# Editing a minibinder against a Flavobacterium lipocalin-like protein

The target is a lipocalin-like domain-containing protein from Flavobacterium, or possibly one domain of it.

Target sequence: MKKLAVLLMSIGLFVSSCSSNDNNDNDNGGGKQDVSIIGKWELTKRGNILNGTELLLPITPEGGCSNDQIDFLENGNYKEIQYEYVNSKCKEYNNDGTWSKSNNILKNKDVLNNEFIYEILRLDETTLRLKITNGNDNTIYALTEYTRK

Starting minibinder: MKDLKIEVEKGEDEDGNEYHDIEVSYKGKELLEAKRYVNDNISEKLMKLVDEVLESDIEDPAEVVALFIEKLQEL

Predicted complex (target, then binder):
Amino acid sequence: MKKLAVLLMSIGLFVSSCSSNDNNDNDNGGGKQDVSIIGKWELTKRGNILNGTELLLPITPEGGCSNDQIDFLENGNYKEIQYEYVNSKCKEYNNDGTWSKSNNILKNKDVLNNEFIYEILRLDETTLRLKITNGNDNTIYALTEYTRK
Amino acid sequence: MKDLKIEVEKGEDEDGNEYHDIEVSYKGKELLEAKRYVNDNISEKLMKLVDEVLESDIEDPAEVVALFIEKLQEL
């Protein structure tokens, strides 16, 4: 079936294409070379650090809604889509802003000028794991993990 | 508990510090990922904990995960 074959090729090609070997100086990557944060990511796990242990739980969206996603654009903007199950429907919320990355530090700033500063714990072709460093009393999860789409 | 799987792999960060990467799954579905740095006798205690949880009479996967997290913090 053409649809299934395209899905399988997309998964394989996507994994291979995500291993971009562009080593120019404009890479906003911290740590390891060659892996860009650019592109679409799906929020698939979240959790906390307890006594030095990273604990991550898979996210199962209520009502079968989509996982939240974030798109890091080359122009320094990000586009985030969040989903909420309200009144038996999946409501979509868009949260846009700007990002910058230096070494293993990612800074996101939303349209209300709220700044979110993360340490990048893992960035490879499939996985982006973040630890919020400027959390407050309202921070429920210190760890978020995205899977590249 | 049947169909419960706890996998422990050794990893190493960029600075050469060793850690255990732990995955708990049930019927092939991941329930928890944990990363814990190796210190002192933690590796032996961890493997004993894994065996105890796998041999438990608990039938609810969510309850197993909660127990595992609780016991992991006590190491």
């Amino acid at each position: 079936m053409k649809k299934l074959a395209v899905l399988l090729m997309s998964i394989g090609l996507f994994v291979s294409s995500c291993s971009s070997n562009d080593n120019n100086d404009n890479d906003n990557g911290g740590g390891k070379q060659d892996v860009s944060i650019i592109g679409k990511w799906e929020l698939t796990k979240r959790g906390n650090i307890l006594n030095g242990t990273e604990l991550l739980l898979p996210i199962t969206p209520e009502g079968g809604c989509s996982n939240d996603q974030i798109d890091f654009l080359e122009n320094g903007n990000y586009k985030e889509i969040q989903y909420e199950y309200v009144n038996s429907k999946c409501k979509e919320y868009n949260n846009d802003g700007t990002w910058s990355k230096s070494n293993n530090i990612l800074k996101n700033k939303d349209v209300l000028n709220n700044e979110f500063i993360y340490e990048i714990l893992r960035l490879d072709e499939t996985t982006l794991r973040l630890k919020i460093t400027n959390g407050n009393d309202n921070t429920i999860y210190a760890l978020t993990e995205y899977t590249r789409k | 508990m049947k169909d419960l799987k706890i996998e422990v792999e050794k990893g190493e960060d960029e600075d050469g510090n060793e850690y255990h990467d732990i995955e708990v799954s049930y019927k092939g579905k991941e329930l928890l990922e944990a990363k814990r740095y190796v210190n002192d006798n933690i590796s032996e205690k961890l493997m004993k904990l894994v065996d105890e949880v796998l041999e438990s009479d608990i039938e609810d996967p969510a309850e197993v995960v909660a127990l595992f997290i609780e016991k992991l913090q006590e190491l």

All structures and binding outcomes here are computed rather than measured.

## p.Leu31Glu/p.Ala34Asp/p.Gln73His

For p.Leu31Glu/p.Ala34Asp/p.Gln73His, the model expects binding to fall sharply from the starting design, which stays the parent. On binder strand 3, Leu31 grazes target Leu57 and Pro58, and Ala34 grazes target Thr53 to Leu55. On helix 2, binder Gln73 rests against target Leu50 and hydrogen-bonds to Asn51. The variant has no reliable pose, perhaps because the new carboxylates sit badly beside largely nonpolar residues.

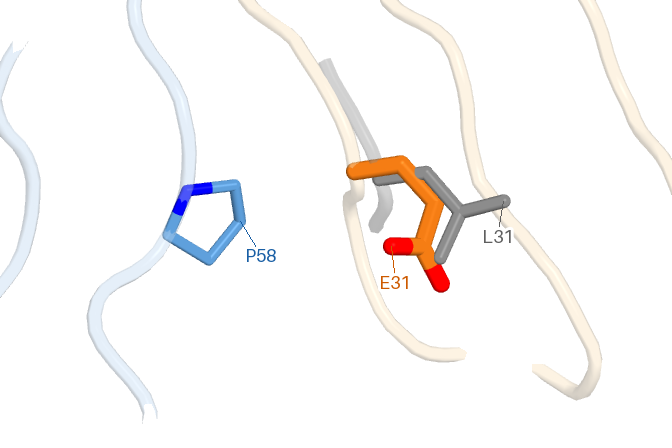
Close-up of p.Leu31Glu near target Pro58, overlaid on the parent's pose, with the old side chain gray, the new one orange and the target blue. Throughout, dashed lines are the polar contacts of just the one model drawn; the discussion ignores those that don't recur across predictions.

## p.Lys35Leu/p.Ile69Thr

The p.Lys35Leu/p.Ile69Thr pair likely makes a much looser binder than the parent and is dropped. Binder Lys35, on strand 3, meets target Glu54 through a backbone hydrogen bond, packing and a salt bridge. Leucine gives up the charge, while threonine makes helix 2 more polar where it skims target Leu55. Either could matter, and the model cannot place the variant confidently.

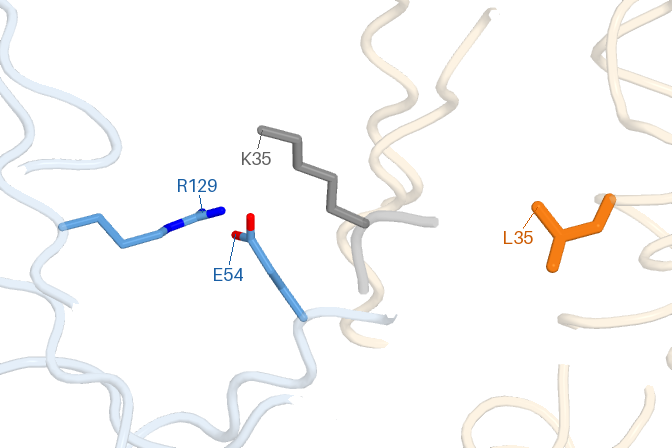
The p.Lys35Leu edit on the parent's pose, with target Glu54 and Arg129.

## p.Leu31Ile/p.Gln73Trp

I'd call p.Leu31Ile/p.Gln73Trp a predicted loser for binding, so the parent stands. Isoleucine keeps binder position 31 hydrophobic but branches closer to the backbone. Tryptophan replaces the flexible Gln73 with a rigid ring system that may fit poorly beside target Leu50 and Asn51, though no dependable pose shows this.

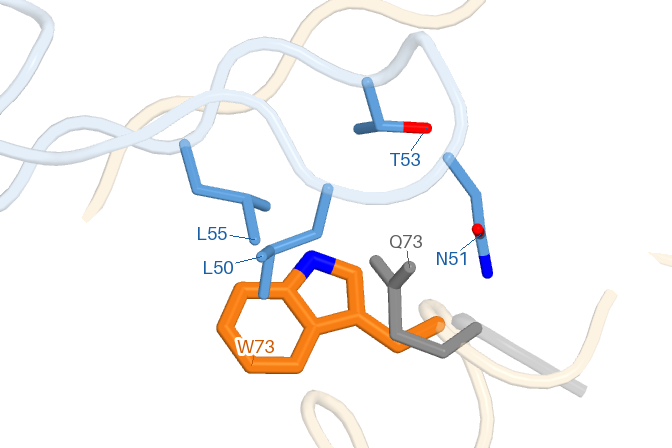
The p.Gln73Trp edit on the parent's pose, with target Leu50, Asn51, Thr53 and Leu55.

## p.Asp3Asn/p.Lys35Phe

If p.Asp3Asn/p.Lys35Phe is introduced, binding is predicted to weaken greatly, and neither edit is kept. Binder Asp3 lies in a loop without steady target contact, so suspicion falls on position 35, where phenylalanine offers target Glu54 no polar side-chain group. That is only an inference, since the docking becomes uncertain.

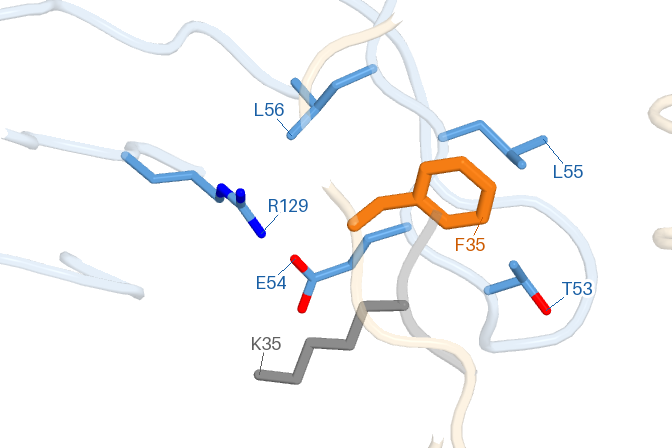
The p.Lys35Phe edit on the parent's pose, with target Thr53 to Leu56 and Arg129.

## p.Leu31Val/p.Glu33Ile

The p.Leu31Val/p.Glu33Ile change decreases predicted affinity and is set aside. Binder Glu33, on strand 3, pairs its backbone with target Leu56 and forms salt bridges with Lys45 and Arg129, despite the nearby like charge of target Glu145. Isoleucine cannot make those bridges, and valine shortens the binder's reach toward target Pro58. No convincing pose remains.

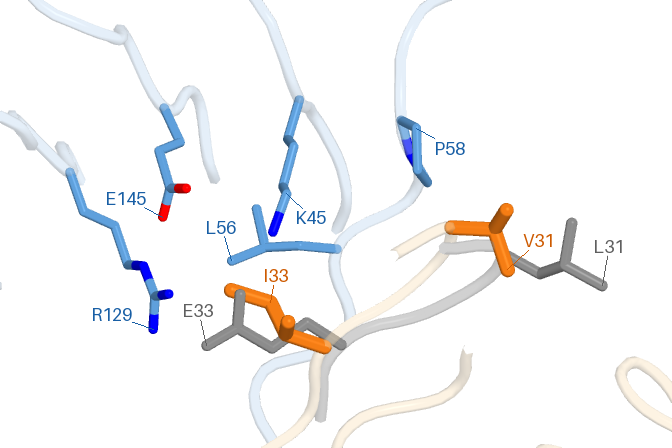
The p.Glu33Ile and p.Leu31Val edits on the parent's pose, with target Lys45, Leu56, Pro58, Arg129 and Glu145.

## p.Glu30Asp/p.Leu32Lys

Per the model, p.Glu30Asp/p.Leu32Lys probably impairs recognition severely, leaving the parent in place. On strand 3, binder Glu30 forms a salt bridge with target Lys45 and leans on Pro58, while binder Leu32 lies against target Leu57. The variant fails to dock reliably. Aspartate may be too short, and lysine puts charge into a hydrophobic contact.

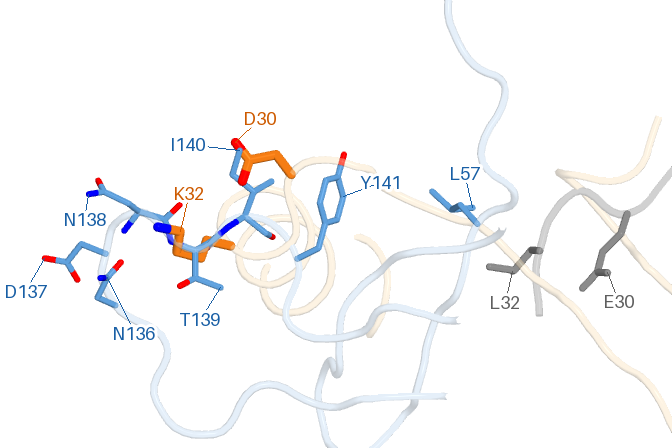
The p.Leu32Lys and p.Glu30Asp edits on the parent's pose, with target Leu57 and Asn136 to Tyr141.

## p.Glu30Phe/p.Leu54Tyr

For p.Glu30Phe/p.Leu54Tyr, the model expects binding to rise, and this design becomes the parent. Binder Phe30 gives up the salt bridge and lies across target Lys45, Leu57 and Pro58. Lysine's long hydrocarbon stem can support a ring, so I suspect this patch rewards nonpolar coverage. Binder position 54, on helix 1, has no steady target contact before or after, but could act indirectly.

The pose also shifts. Binder Arg36 gains a hydrogen bond to the backbone of target Asn51 and packs on Gly52, and binder Ile69 settles onto target Leu55. Binder Gln73 loses its earlier hydrogen bond to target Asn51, though a backbone-mediated one is present.

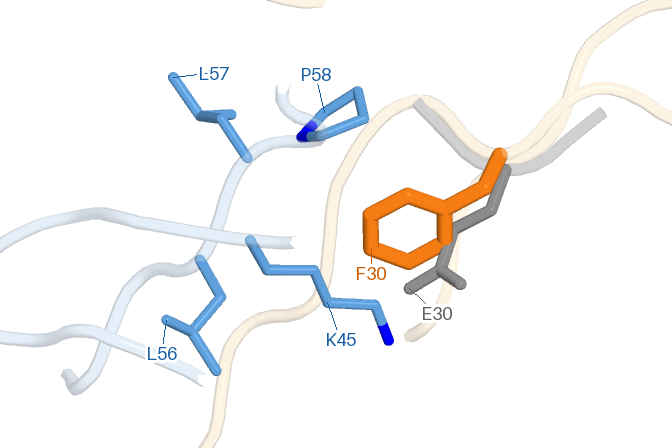
The p.Glu30Phe edit with target Lys45, Leu56, Leu57 and Pro58.

## p.Arg36Gln/p.Gln73Met/p.Leu75Ala

The p.Arg36Gln/p.Gln73Met/p.Leu75Ala combination likely binds far more loosely than the parent and is discarded. All these edits face the target's Leu50 to Thr53 turn. There binder Arg36, on strand 3, hydrogen-bonds to Asn51 and Thr53, binder Gln73 contacts Leu50 and Asn51, and the binder's terminal Leu75 touches lightly. Reduced reach and polarity may together explain why no firm pose emerges.

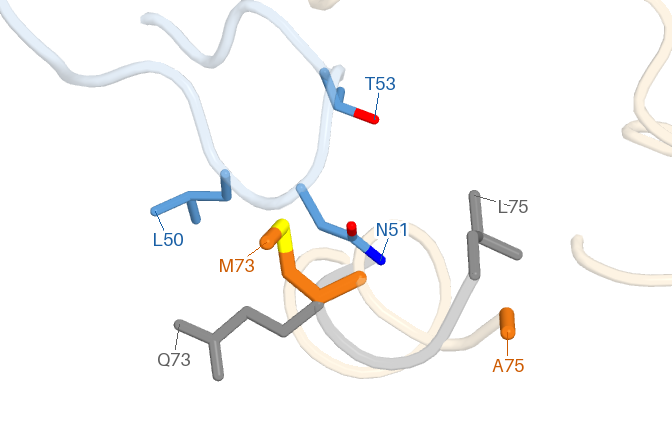
The p.Gln73Met and p.Leu75Ala edits on the parent's pose, with target Leu50, Asn51 and Thr53.

## p.Phe30Glu/p.Glu55Asn

I'd call p.Phe30Glu/p.Glu55Asn a heavy predicted loser, and the parent stays. Restoring glutamate removes the ring covering target Lys45, Leu57 and Pro58, and the pose becomes unreliable. Binder Glu55, on helix 1, has no steady target contact, so the result supports a role for binder Phe30 without isolating it.

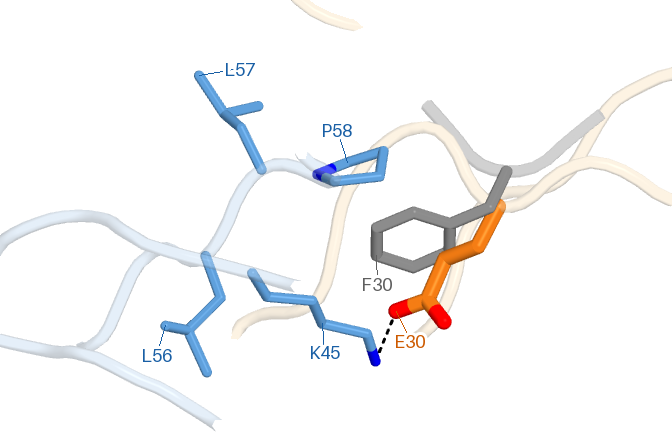
The p.Phe30Glu edit with target Lys45, Leu56, Leu57 and Pro58.

## p.Leu31Ala/p.Gln73Glu

If p.Leu31Ala/p.Gln73Glu is introduced, modelled binding weakens drastically, so it goes no further. Alanine removes most of a binder side chain that brushes target Leu57 and Pro58. Glutamate keeps glutamine's shape but brings negative charge to target Leu50 and Asn51. With no trustworthy pose, I cannot say which costs more.

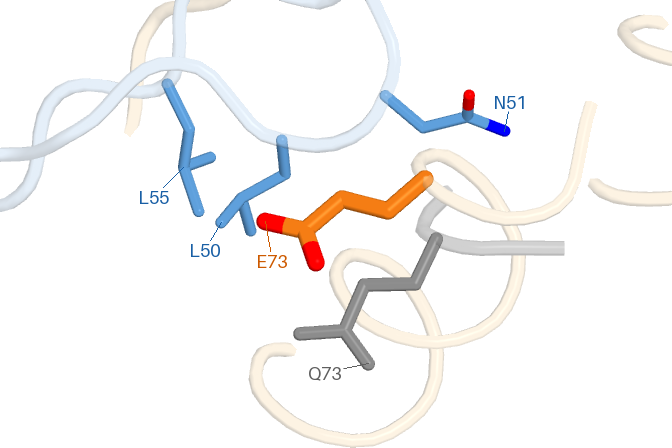
The p.Gln73Glu edit on the parent's pose, with target Leu50, Asn51 and Leu55.

## p.Leu31Val/p.Glu33Asp/p.Leu75Gln

The p.Leu31Val/p.Glu33Asp/p.Leu75Gln change greatly decreases predicted affinity and is rejected. In this parent, binder Glu33 pairs with the backbone of target Leu56 and bridges to Arg129. Aspartate keeps the charge but may not reach. The other edits alter light contacts near target Pro58 and Thr53, and the model finds no secure placement.

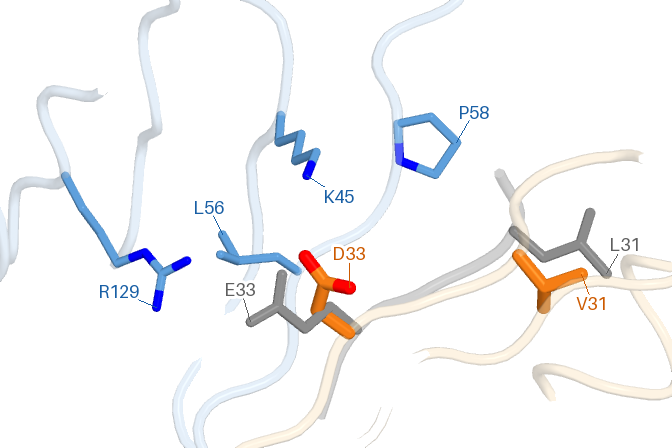
The p.Glu33Asp and p.Leu31Val edits on the parent's pose, with target Lys45, Leu56, Pro58 and Arg129.

## p.Phe30Met/p.Leu31Ile

Per the model, p.Phe30Met/p.Leu31Ile probably impairs recognition, and the parent is retained. Binder Met30 still packs on target Lys45 but no longer on Leu57 or Pro58, while binder Ile31 grazes that pair as leucine did. The pose shifts, costing binder Leu32 its packing on target Leu55 and binder Arg36 its packing on target Gly52. A flexible chain seems to cover this patch less well than a flat ring.

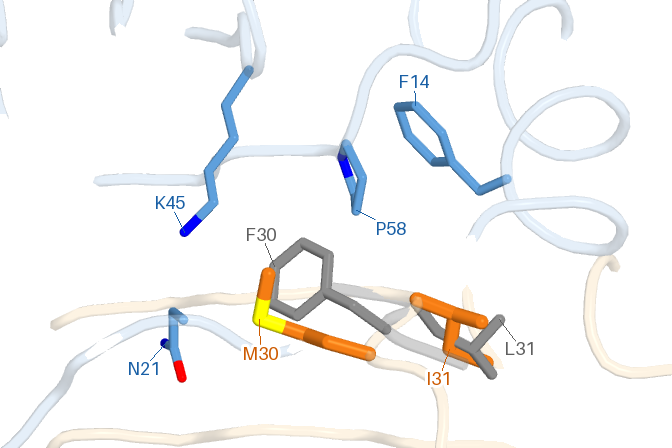
The p.Phe30Met and p.Leu31Ile edits, with the parent laid onto the new pose and target Phe14, Asn21, Lys45 and Pro58 drawn.

## p.Val65Trp/p.Leu72His

For p.Val65Trp/p.Leu72His, the model expects binding to fall steeply, and both edits are dropped. On binder helix 2, Val65 just reaches target Leu57 and Leu72 rests on target Thr53. Tryptophan may crowd the interface or the binder's core, and histidine makes a packing residue more polar. No credible pose is available to check either idea.

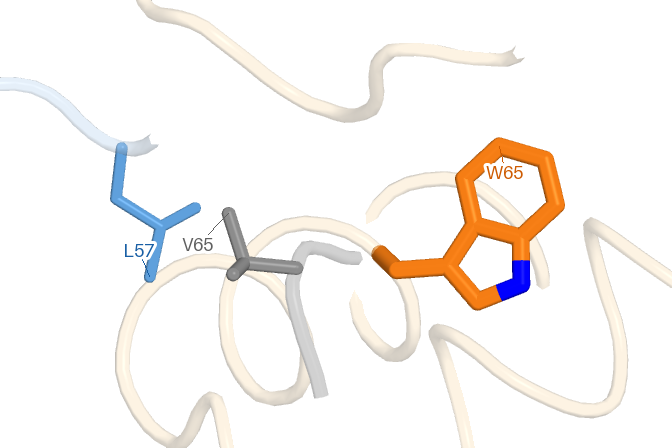
The p.Val65Trp edit on the parent's pose, with target Leu57.

## p.Leu46Tyr/p.Glu52Asp/p.Gln73Lys

The p.Leu46Tyr/p.Glu52Asp/p.Gln73Lys combination likely makes a tighter binder and becomes the parent. On binder helix 1, Tyr46 just reaches target Thr53, where leucine made no steady contact, and position 52 still makes none. Binder Lys73 keeps the backbone hydrogen bond with target Asn51 but loses the packing on Leu50. As the pose shifts, binder Lys35 stops packing on target Glu54. These contacts do not explain the gain.

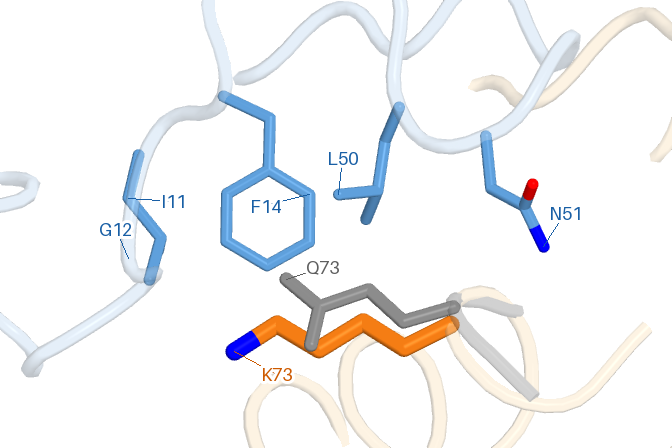
The p.Gln73Lys edit, with the parent laid onto the new pose and target Ile11, Gly12, Phe14, Leu50 and Asn51 drawn.

## p.His20Met/p.Lys35Tyr

I'd call p.His20Met/p.Lys35Tyr a predicted winner, and it takes over as the parent. By now binder Lys35 holds target Glu54 only through the backbone, so there is no salt bridge to lose. Tyrosine keeps that bond and restores packing. Leucine and phenylalanine appeared here in losing designs, so the hydroxyl, the changed parent or the accompanying edits may make the difference. Binder position 20, on strand 2, has no steady target contact either way.

In the shifted pose, binder Glu33 gains salt bridges with target Lys45 and Arg122. Binder Tyr46 now hydrogen-bonds to target Thr53, while binder Arg36 loses its bond to that residue.

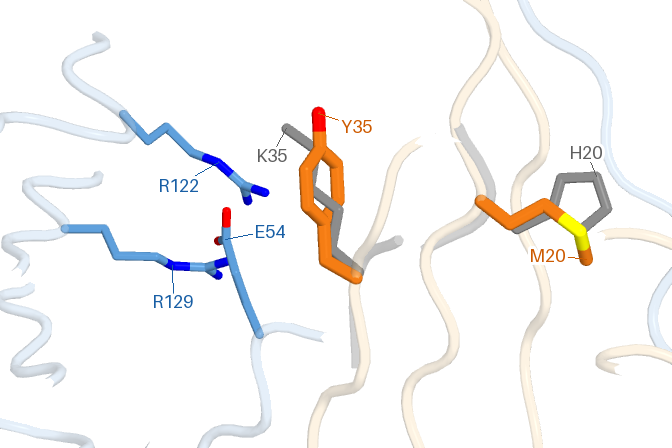
The p.Lys35Tyr and p.His20Met edits, with the parent laid onto the new pose and target Glu54, Arg122 and Arg129 drawn.

## p.Tyr19Glu/p.Glu55Asp

If p.Tyr19Glu/p.Glu55Asp is introduced, binding is predicted to weaken greatly, and the parent stays. Neither binder position, on strand 2 and helix 1 respectively, steadily contacts the target before or after, yet the binder adopts a different pose. Direct contacts cannot account for this, although losing an aromatic residue might disturb the binder's own packing.

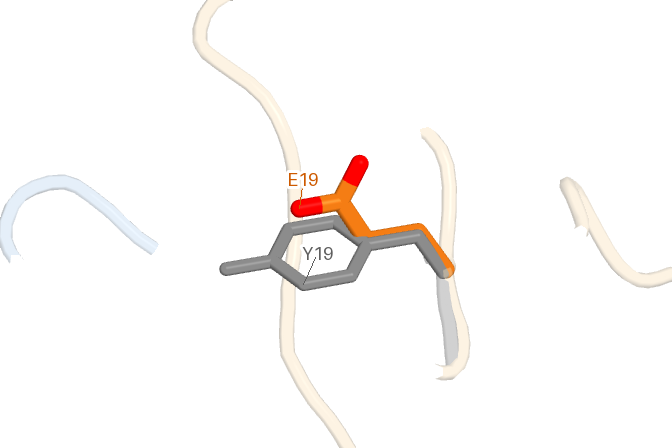
The p.Tyr19Glu edit, with the parent laid onto the new pose and no target residue close enough to draw.

## What this target wants from a binder

The best design carries p.His20Met/p.Glu30Phe/p.Lys35Tyr/p.Leu46Tyr/p.Glu52Asp/p.Leu54Tyr/p.Gln73Lys. It is predicted to bind far better than the starting design, with a confidently modelled interface.

Final sequence: MKDLKIEVEKGEDEDGNEYMDIEVSYKGKFLLEAYRYVNDNISEKYMKLVDDVYESDIEDPAEVVALFIEKLKEL

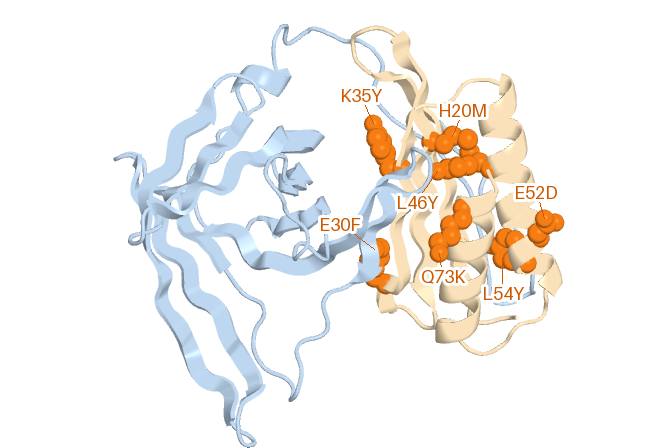
The final complex, target pale blue and binder pale orange, with side chains that differ from the start as orange spheres.

The predictions favor a binder strand paired with the target's Glu54 to Leu56 stretch through the backbones of binder residues 33 and 35. Along that strand, they favor an aromatic ring at 30 over target Lys45, Leu57 and Pro58, a hydrophobic Leu32 against target Leu55, and a full-length glutamate at 33 reaching target Lys45, Arg122 and Arg129. Binder Tyr35 packs on target Glu54, and the long Arg36 engages target Asn51 and Gly52.

Around the strand, they favor aliphatic binder residues Ile69 and Leu72 on target Leu55, with Leu72 also covering target Thr53 and Tyr46 hydrogen-bonding to it. In the final model, binder Lys73 meets target Leu50 and Asn51, binder Tyr54 contacts target Leu7, and binder Glu14 packs on target Lys32.

The predictions disfavor charged or polar replacements at the binder's hydrophobic contacts, shortening or neutralizing its Glu33, and added bulk at its position 65. Every design that replaces binder Leu31 fares worse, and even edits away from the interface can upset the pose. Since the edits always come in groups, each single-position preference remains an inference.